Scientist: The target is a bacterial toxin-antitoxin system YwqK family antitoxin: MAFDSQSRTLFVAEIPYESGQIRFRYARYLAPDGAKWVRHGLFVAYHRDGTIASEGEYVHGLEQGLWSSYHENGTLAARGHYADGVETGTWQYWNDQGDPEASERHEADSPRGSE

The starting binder is a nanobody, numbered sequentially along its chain: EVQLVESGGGLVQPGGSLRLSCAASGFTFSGVYDSWVRQAPGKGLEWIGRIYYDGDTYYNPSLKSLVTISRDNSKNTLYLQMNSLRAEDTATYYCARRVGPGDDPEDPFPTYRSYWGQGTTVTVSS

Structure prediction before any mutation:
């Protein structure tokens, strides 16, 4: 049973660009051995102008559920689902003009997604 | 579909310089990042560095003074400049592209599903 406790204490990390603006903001917990942080909860990356560059959720260090990324002009760049850190279903991609570029279908047991 | 092809490898003398290229096709958009990784014969993978779409670069501290990563977005091409090469730099060099959102600011090594090239071999021999 892989159910892990939502009772873990979560901390928010904020990692800036060298120029000072926030680049990453995400929730994390400290691993039981105290040696590393584990991403768990919401994750947001920002462009330098403060607009969202990407967003989604981690579960125990692995991407889970719907994830999206955005071009610097605010338009959608990529969207799709992860299951335990592996791309699943259809992933869609757009250029910064809003035109679809391609889509990519993934299976949950794809050899490329083994970790 | 994303395809990556490394080139520029070959035989080079110690002290020499070499520039590797990674030509990408398929997805070209913000929010991805590219990495160079190498594998010396009989060794594990060693991360060299990565470059984000906006040009920010991050390097393995042990290699930072020896390498420069750059990209030309108009050609969808990634470069690795290596200087002062030594026998220990003999390896197969790979480029990899993370295509999808998600990042681990705490661990710069490319750890998730990425698209990888087939590699180009650099041999440094006197």
């Amino acid at each position: 049973m892989a159910f892990d406790s939502q009772s873990r204490t979560l901390f928010v990390a904020e990692i800036p660009y060298e120029s000072g603006q926030i680049r990453f903001r995400y929730a994390r917990y400290l691993a039981p051995d105290g040696a590393k942080w584990v991403r768990h909860g919401l994750f947001v990356a920002y462009h330098r102008d403060g607009t969202i560059a990407s967003e989604g959720e981690y579960v125990h260090g692995l991407e889970q559920g719907l994830w999206s990324s955005y071009h610097e002009n605010g338009t959608l760049a990529a969207r799709g689902h992860y299951a335990d850190g592996v791309e699943t279903g259809t992933w869609q991609y757009w250029n910064d003009q809003g035109d679809p570029e391609a889509s990519e279908r993934h299976e949950a047991d794809s050899p490329r997604g083994s970790e | 579909e994303v395809q990556l092809v490394e080139s520029g490898g070959g035989l080079v003398q110690p002290g020499g310089s070499l520039r590797l290229s990674c030509a990408a096709s398929g997805f070209t958009f913000s929010g991805v990042y590219d990495s160079w990784v190498r594998q010396a014969p009989g060794k594990g993978l060693e991360w060299i560095g990565r470059i984000y779409y906006d040009g920010d670069t991050y390097y393995n501290p042990s290699l930072k003074s020896l390498v420069t990563i750059s990209r030309d977005n108009s050609k969808n091409t990634l470069y690795l400049q290596m200087n002062s090469l030594r026998a220990e730099d003999t390896a197969t060099y790979y480029c990899a592209r993370r295509v999808g959102p998600g990042d681990d600011p705490e661990d710069p090594f490319p750890t998730y599903r990425s698209y990888w090239g087939q590699g180009t071999t650099v041999t440094v021999s006197s």

All structures and binding changes here are computed predictions, unconfirmed by measurement.

Is T111K, in the binder's CDR3, an upgrade?

Colleague: No, a predicted downgrade. Thr111 has no consistent contact with the target, while Lys111 brings a positive charge near the target's Arg39. Repulsion between the two is the likely cost. The starting design remains the current lead.

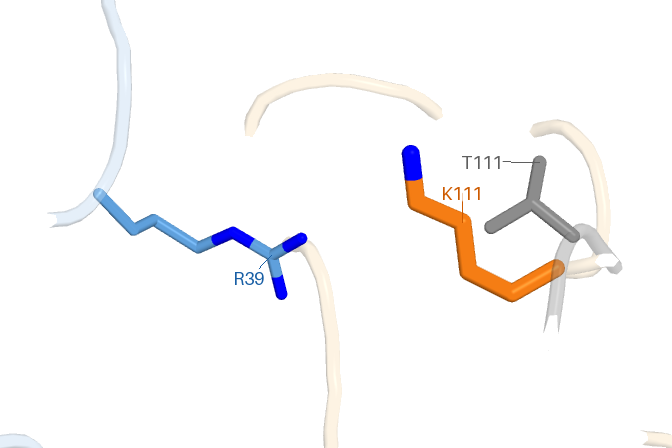
T111K beside target Arg39, with the old side chain in gray, the new one in orange and target residues in blue. These views use one predicted model apiece and draw its polar contacts as dashes; the discussion ignores those that don't recur across predictions.

Scientist: I'd welcome your opinion on whether Y52E, in CDR2, pushes the binder's affinity up or down.

Colleague: Down, and the predicted drop is large. Tyr52 rests against the target's Arg23, but with Glu52 the binder cannot be placed reliably. An acid near arginine might look attractive, yet the broad face of the ring probably offers something that charge cannot replace.

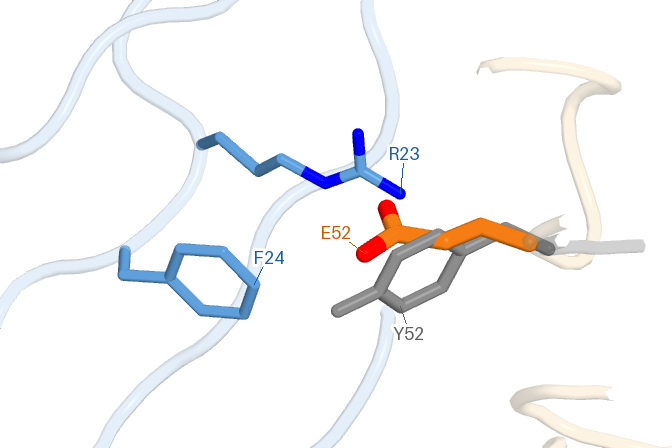
Y52E overlaid on the earlier design's pose, with target Arg23 and Phe24.

Scientist: Weaker or stronger: the binder with S30T in CDR1?

Colleague: Neither, by prediction. Ser30 hydrogen-bonds to the backbone of the target's Tyr70, whereas Thr30 only grazes the target's His71. Elsewhere, binder Asp54 gains a hydrogen bond to target Tyr17. The loss and gain may cancel, and the substitution is not kept.

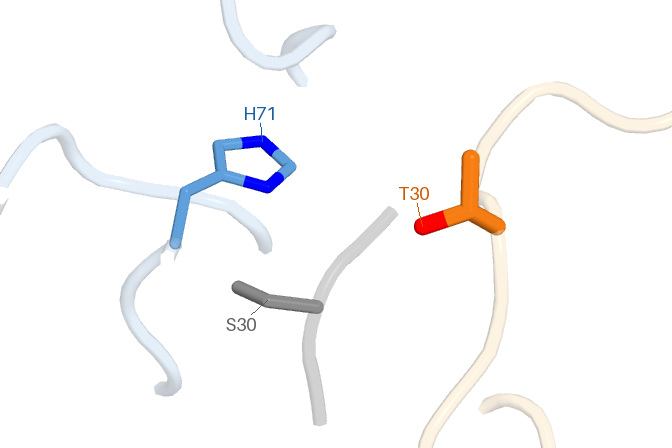
S30T with target His71, the old binder overlaid on the new pose.

Scientist: Is T111P, back in CDR3, an upgrade?

Colleague: Yes, a predicted upgrade, and this variant becomes the current lead. Neither Thr111 nor Pro111 touches the target consistently, so contacts don't explain it. Proline restricts the backbone and may help hold the long loop in a useful shape, without adding the charge that lysine does.

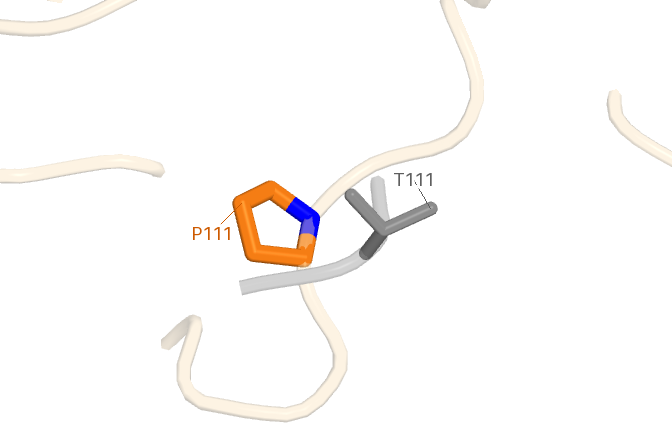
T111P, with no target residue near enough to draw.

Scientist: Does G100P, in the same loop, push affinity up or down?

Colleague: Sharply down, in the prediction. Gly100 lightly brushes the target's Tyr82 and Glu87. Pro100 holds no contact, and the binder sits differently. Glycine can adopt backbone angles that proline cannot, and the loop may need that freedom here.

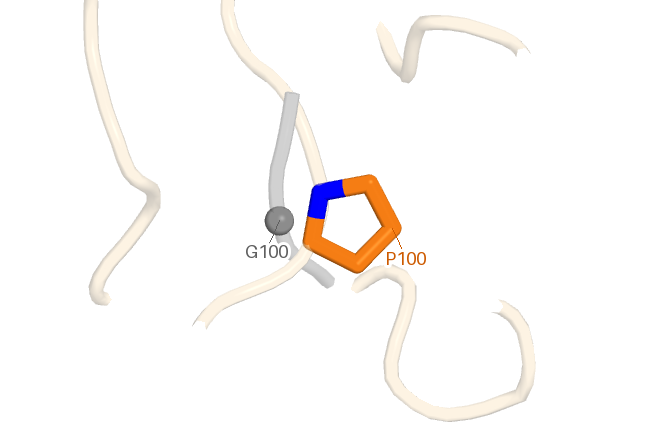
G100P, the old binder overlaid on the new pose, with no target residue in drawing range.

Scientist: Weaker or stronger: the binder with D104A in CDR3?

Colleague: Much weaker, as modelled. Asp104 lies against the target's Arg39 and forms a salt bridge with it. Ala104 still touches that arginine but has no charge to pair with it, which suggests that the salt bridge is the valuable part.

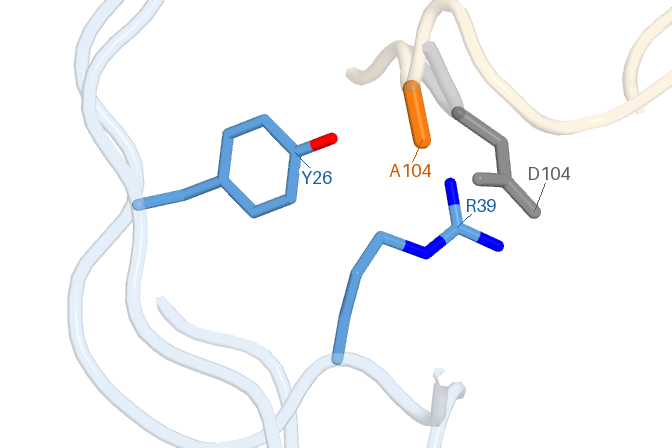
D104A with target Tyr26 and Arg39.

Scientist: Is D56Q, in CDR2, an upgrade?

Colleague: No, a large predicted downgrade. Asp56 forms salt bridges with both Arg23 and Arg48 of the target. Gln56 finds no lasting partner, and the binder takes a different pose. Glutamine can hydrogen-bond, but this pair of arginines apparently calls for a negative charge.

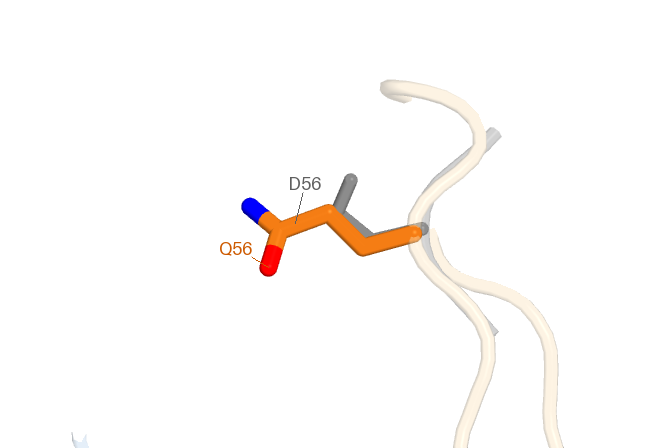
D56Q, the old binder overlaid on the new pose, with no target residue close enough to show.

Scientist: What about Y52E on the current lead, with Pro111 in place: affinity up or down?

Colleague: Far down again, by prediction. Here Tyr52 lies against both Arg23 and Phe24 of the target, and glutamate again leaves no dependable pose. Seeing this in both backgrounds strengthens the case that the ring's packing matters.

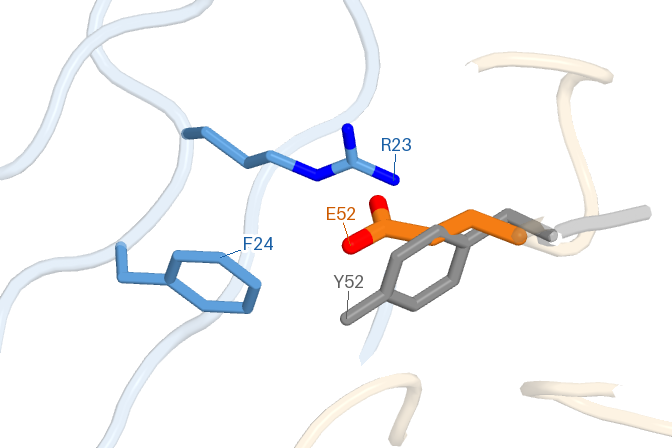
Y52E superimposed on the earlier design's pose, beside target Arg23 and Phe24.

Scientist: Weaker or stronger: the binder with E106D in CDR3?

Colleague: Predicted to be much weaker. Glu106 hydrogen-bonds to the target's Tyr26, forms a salt bridge with its Arg28 and leans on its Trp37. Asp106 keeps none of these. The pose shifts, costing the backbone hydrogen bonds from binder Pro101 to target Tyr82 and from binder Asp103 to target Arg39, as well as binder Asp104's packing against that arginine. The charge is unchanged, so a side chain one carbon shorter probably just lacks the reach.

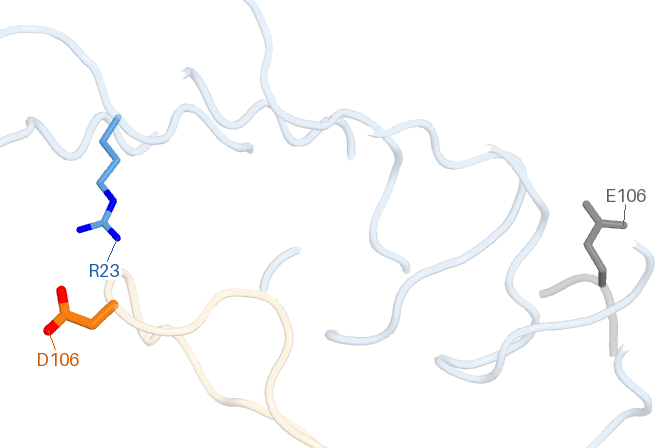
E106D with target Arg23, the old binder overlaid on the new pose.

Scientist: Is V99W, also in CDR3, an upgrade?

Colleague: No, a major downgrade is expected. Val99 sits against the target's Tyr93, while Trp99 makes no stable contact despite its size. The binder shifts, and its Asp103 comes away from the target's Phe43. There may be too little room for tryptophan's double ring.

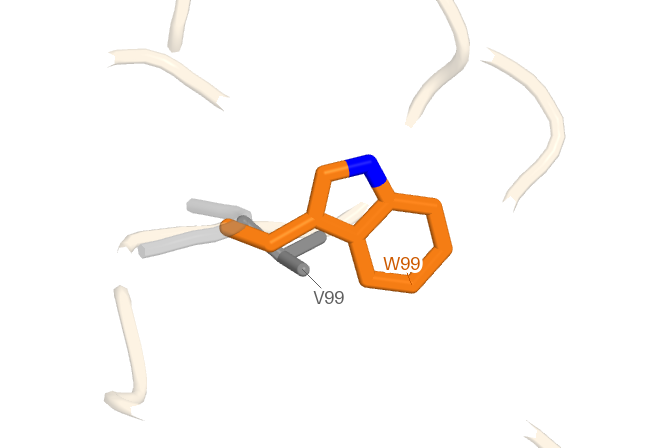
V99W, the old binder overlaid on the new pose, with no target residue near enough to draw.

Scientist: I'd welcome your opinion on whether S30Q, in CDR1, pushes affinity up or down.

Colleague: Up, according to the prediction, so the current lead now carries S30Q/T111P. In this background, neither Ser30 nor Gln30 has a regular target partner, but the neighboring binder residue Phe29 gains packing against the target's Ala78. The benefit may be indirect, through how CDR1 settles. Threonine makes no clear difference in the starting design, so simply removing serine may not be enough.

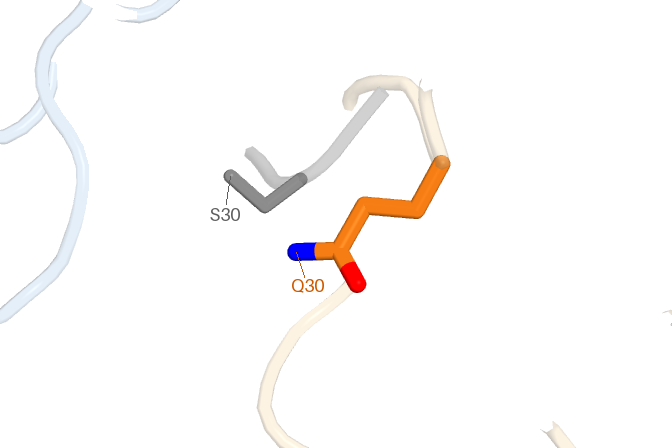
S30Q, the old binder overlaid on the new pose, with no target residue in drawing range.

Scientist: Weaker or stronger: the binder with P105L in CDR3?

Colleague: Far weaker, as computed. Pro105 nestles against the target's Ile15, Phe24 and Tyr26, and the leucine variant has no trustworthy placement. Leucine is hydrophobic too, so proline's compact shape or its hold on the backbone is probably what suits this patch.

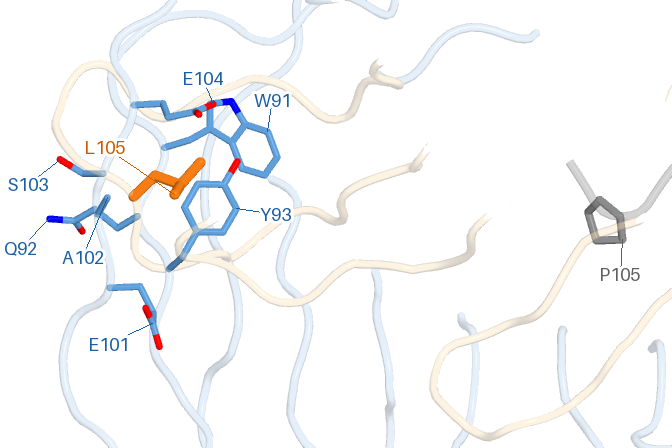
P105L overlaid on the earlier design's pose, with target residues including Trp91, Tyr93 and Glu104.

Scientist: Is V99W an upgrade now that Gln30 is present?

Colleague: No, once more a large predicted downgrade. Val99 still meets the target's Tyr93 in the current lead, and this time tryptophan yields no convincing pose at all. That fits the idea of limited space.

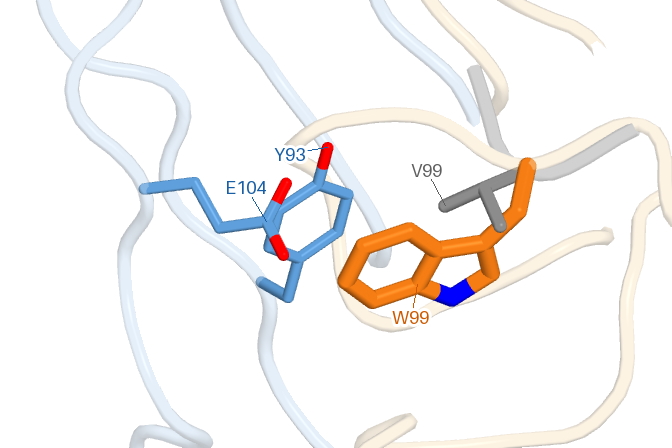
V99W overlaid on the earlier design's pose, with target Tyr93 and Glu104.

Scientist: Would P101S, in CDR3, move affinity up or down?

Colleague: Steeply down, as modelled. Pro101 fits against the target's Trp67, Ser68 and Trp91 and makes a backbone hydrogen bond to its Tyr82. With serine, the binder's position becomes uncertain. A small polar side chain likely makes a poor substitute for proline's ring against two tryptophans, and it may also loosen the loop.

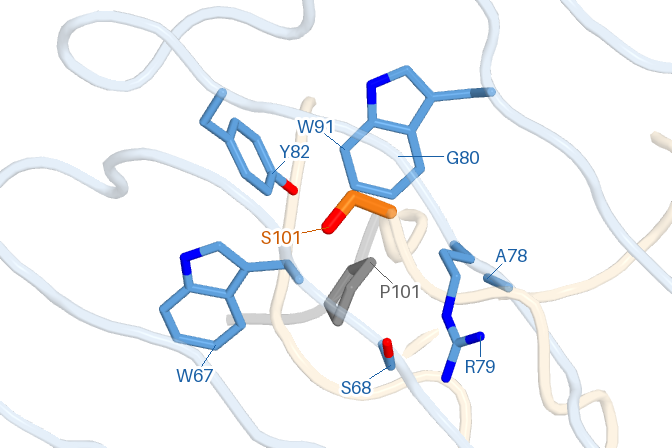
P101S overlaid on the earlier design's pose, with target residues including Trp67, Ser68, Tyr82 and Trp91.

Scientist: Weaker or stronger: the binder with D54E in CDR2?

Colleague: Much weaker, by prediction. Asp54 forms salt bridges with the target's Arg23 and Arg48. In a shifted pose, Glu54 instead pairs with the target's Arg39 and hydrogen-bonds to its Tyr26. Meanwhile, binder Phe29 loses target Ala78, and binder Val99 loses target Tyr93. The longer acid may fit the original arginine pair poorly, and its new contacts apparently don't compensate.

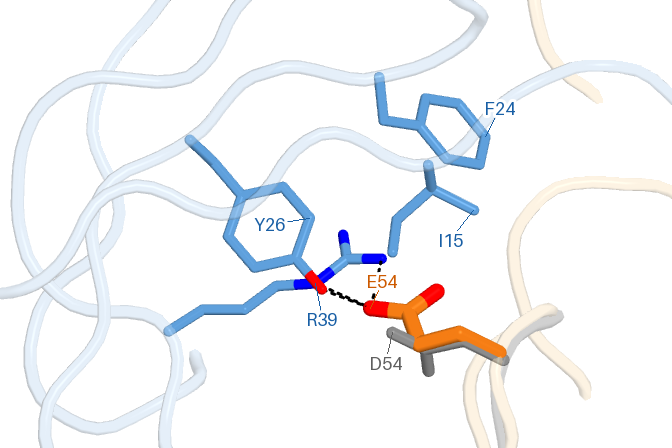
D54E with target Ile15, Phe24, Tyr26 and Arg39, the old binder overlaid on the new pose.

Scientist: Which design comes out best overall?

Colleague: The S30Q/T111P variant, which is predicted to be far better than the start and has a confidently modelled interface. Its sequence is: EVQLVESGGGLVQPGGSLRLSCAASGFTFQGVYDSWVRQAPGKGLEWIGRIYYDGDTYYNPSLKSLVTISRDNSKNTLYLQMNSLRAEDTATYYCARRVGPGDDPEDPFPPYRSYWGQGTTVTVSS

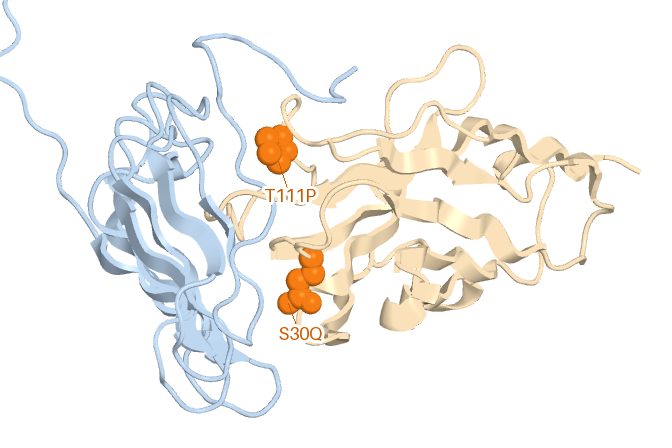
The whole final complex, with the target in pale blue, the binder in pale orange and the S30Q/T111P side chains as orange spheres.

Scientist: What does this target want from a binder?

Colleague: The predictions favor acids of particular lengths facing its arginines. Binder Asp54 and Asp56 pair with target Arg23 and Arg48, binder Asp104 with target Arg39, and the longer binder Glu106 with target Arg28.

They also favor compact nonpolar side chains on its aromatic patches: binder Val99 on target Tyr93, binder Pro101 on target Trp67 and Trp91, and binder Pro105 on target Phe24 and Tyr26. The binder's Tyr52 supplies a ring against target Arg23 and Phe24. Its Phe27, Phe29, Arg98 and Asp103 also form part of the interface, though no variant tests them.

The predicted gains come from binder Gln30 and Pro111, neither of which holds a direct contact. The predictions therefore favor preserving the contact residues and exploring around them. On the binder, they argue against neutralizing or resizing those acids, trading Tyr52 for an acid, replacing the contact prolines, or introducing bulk at 99, proline at 100 or a positive charge at 111.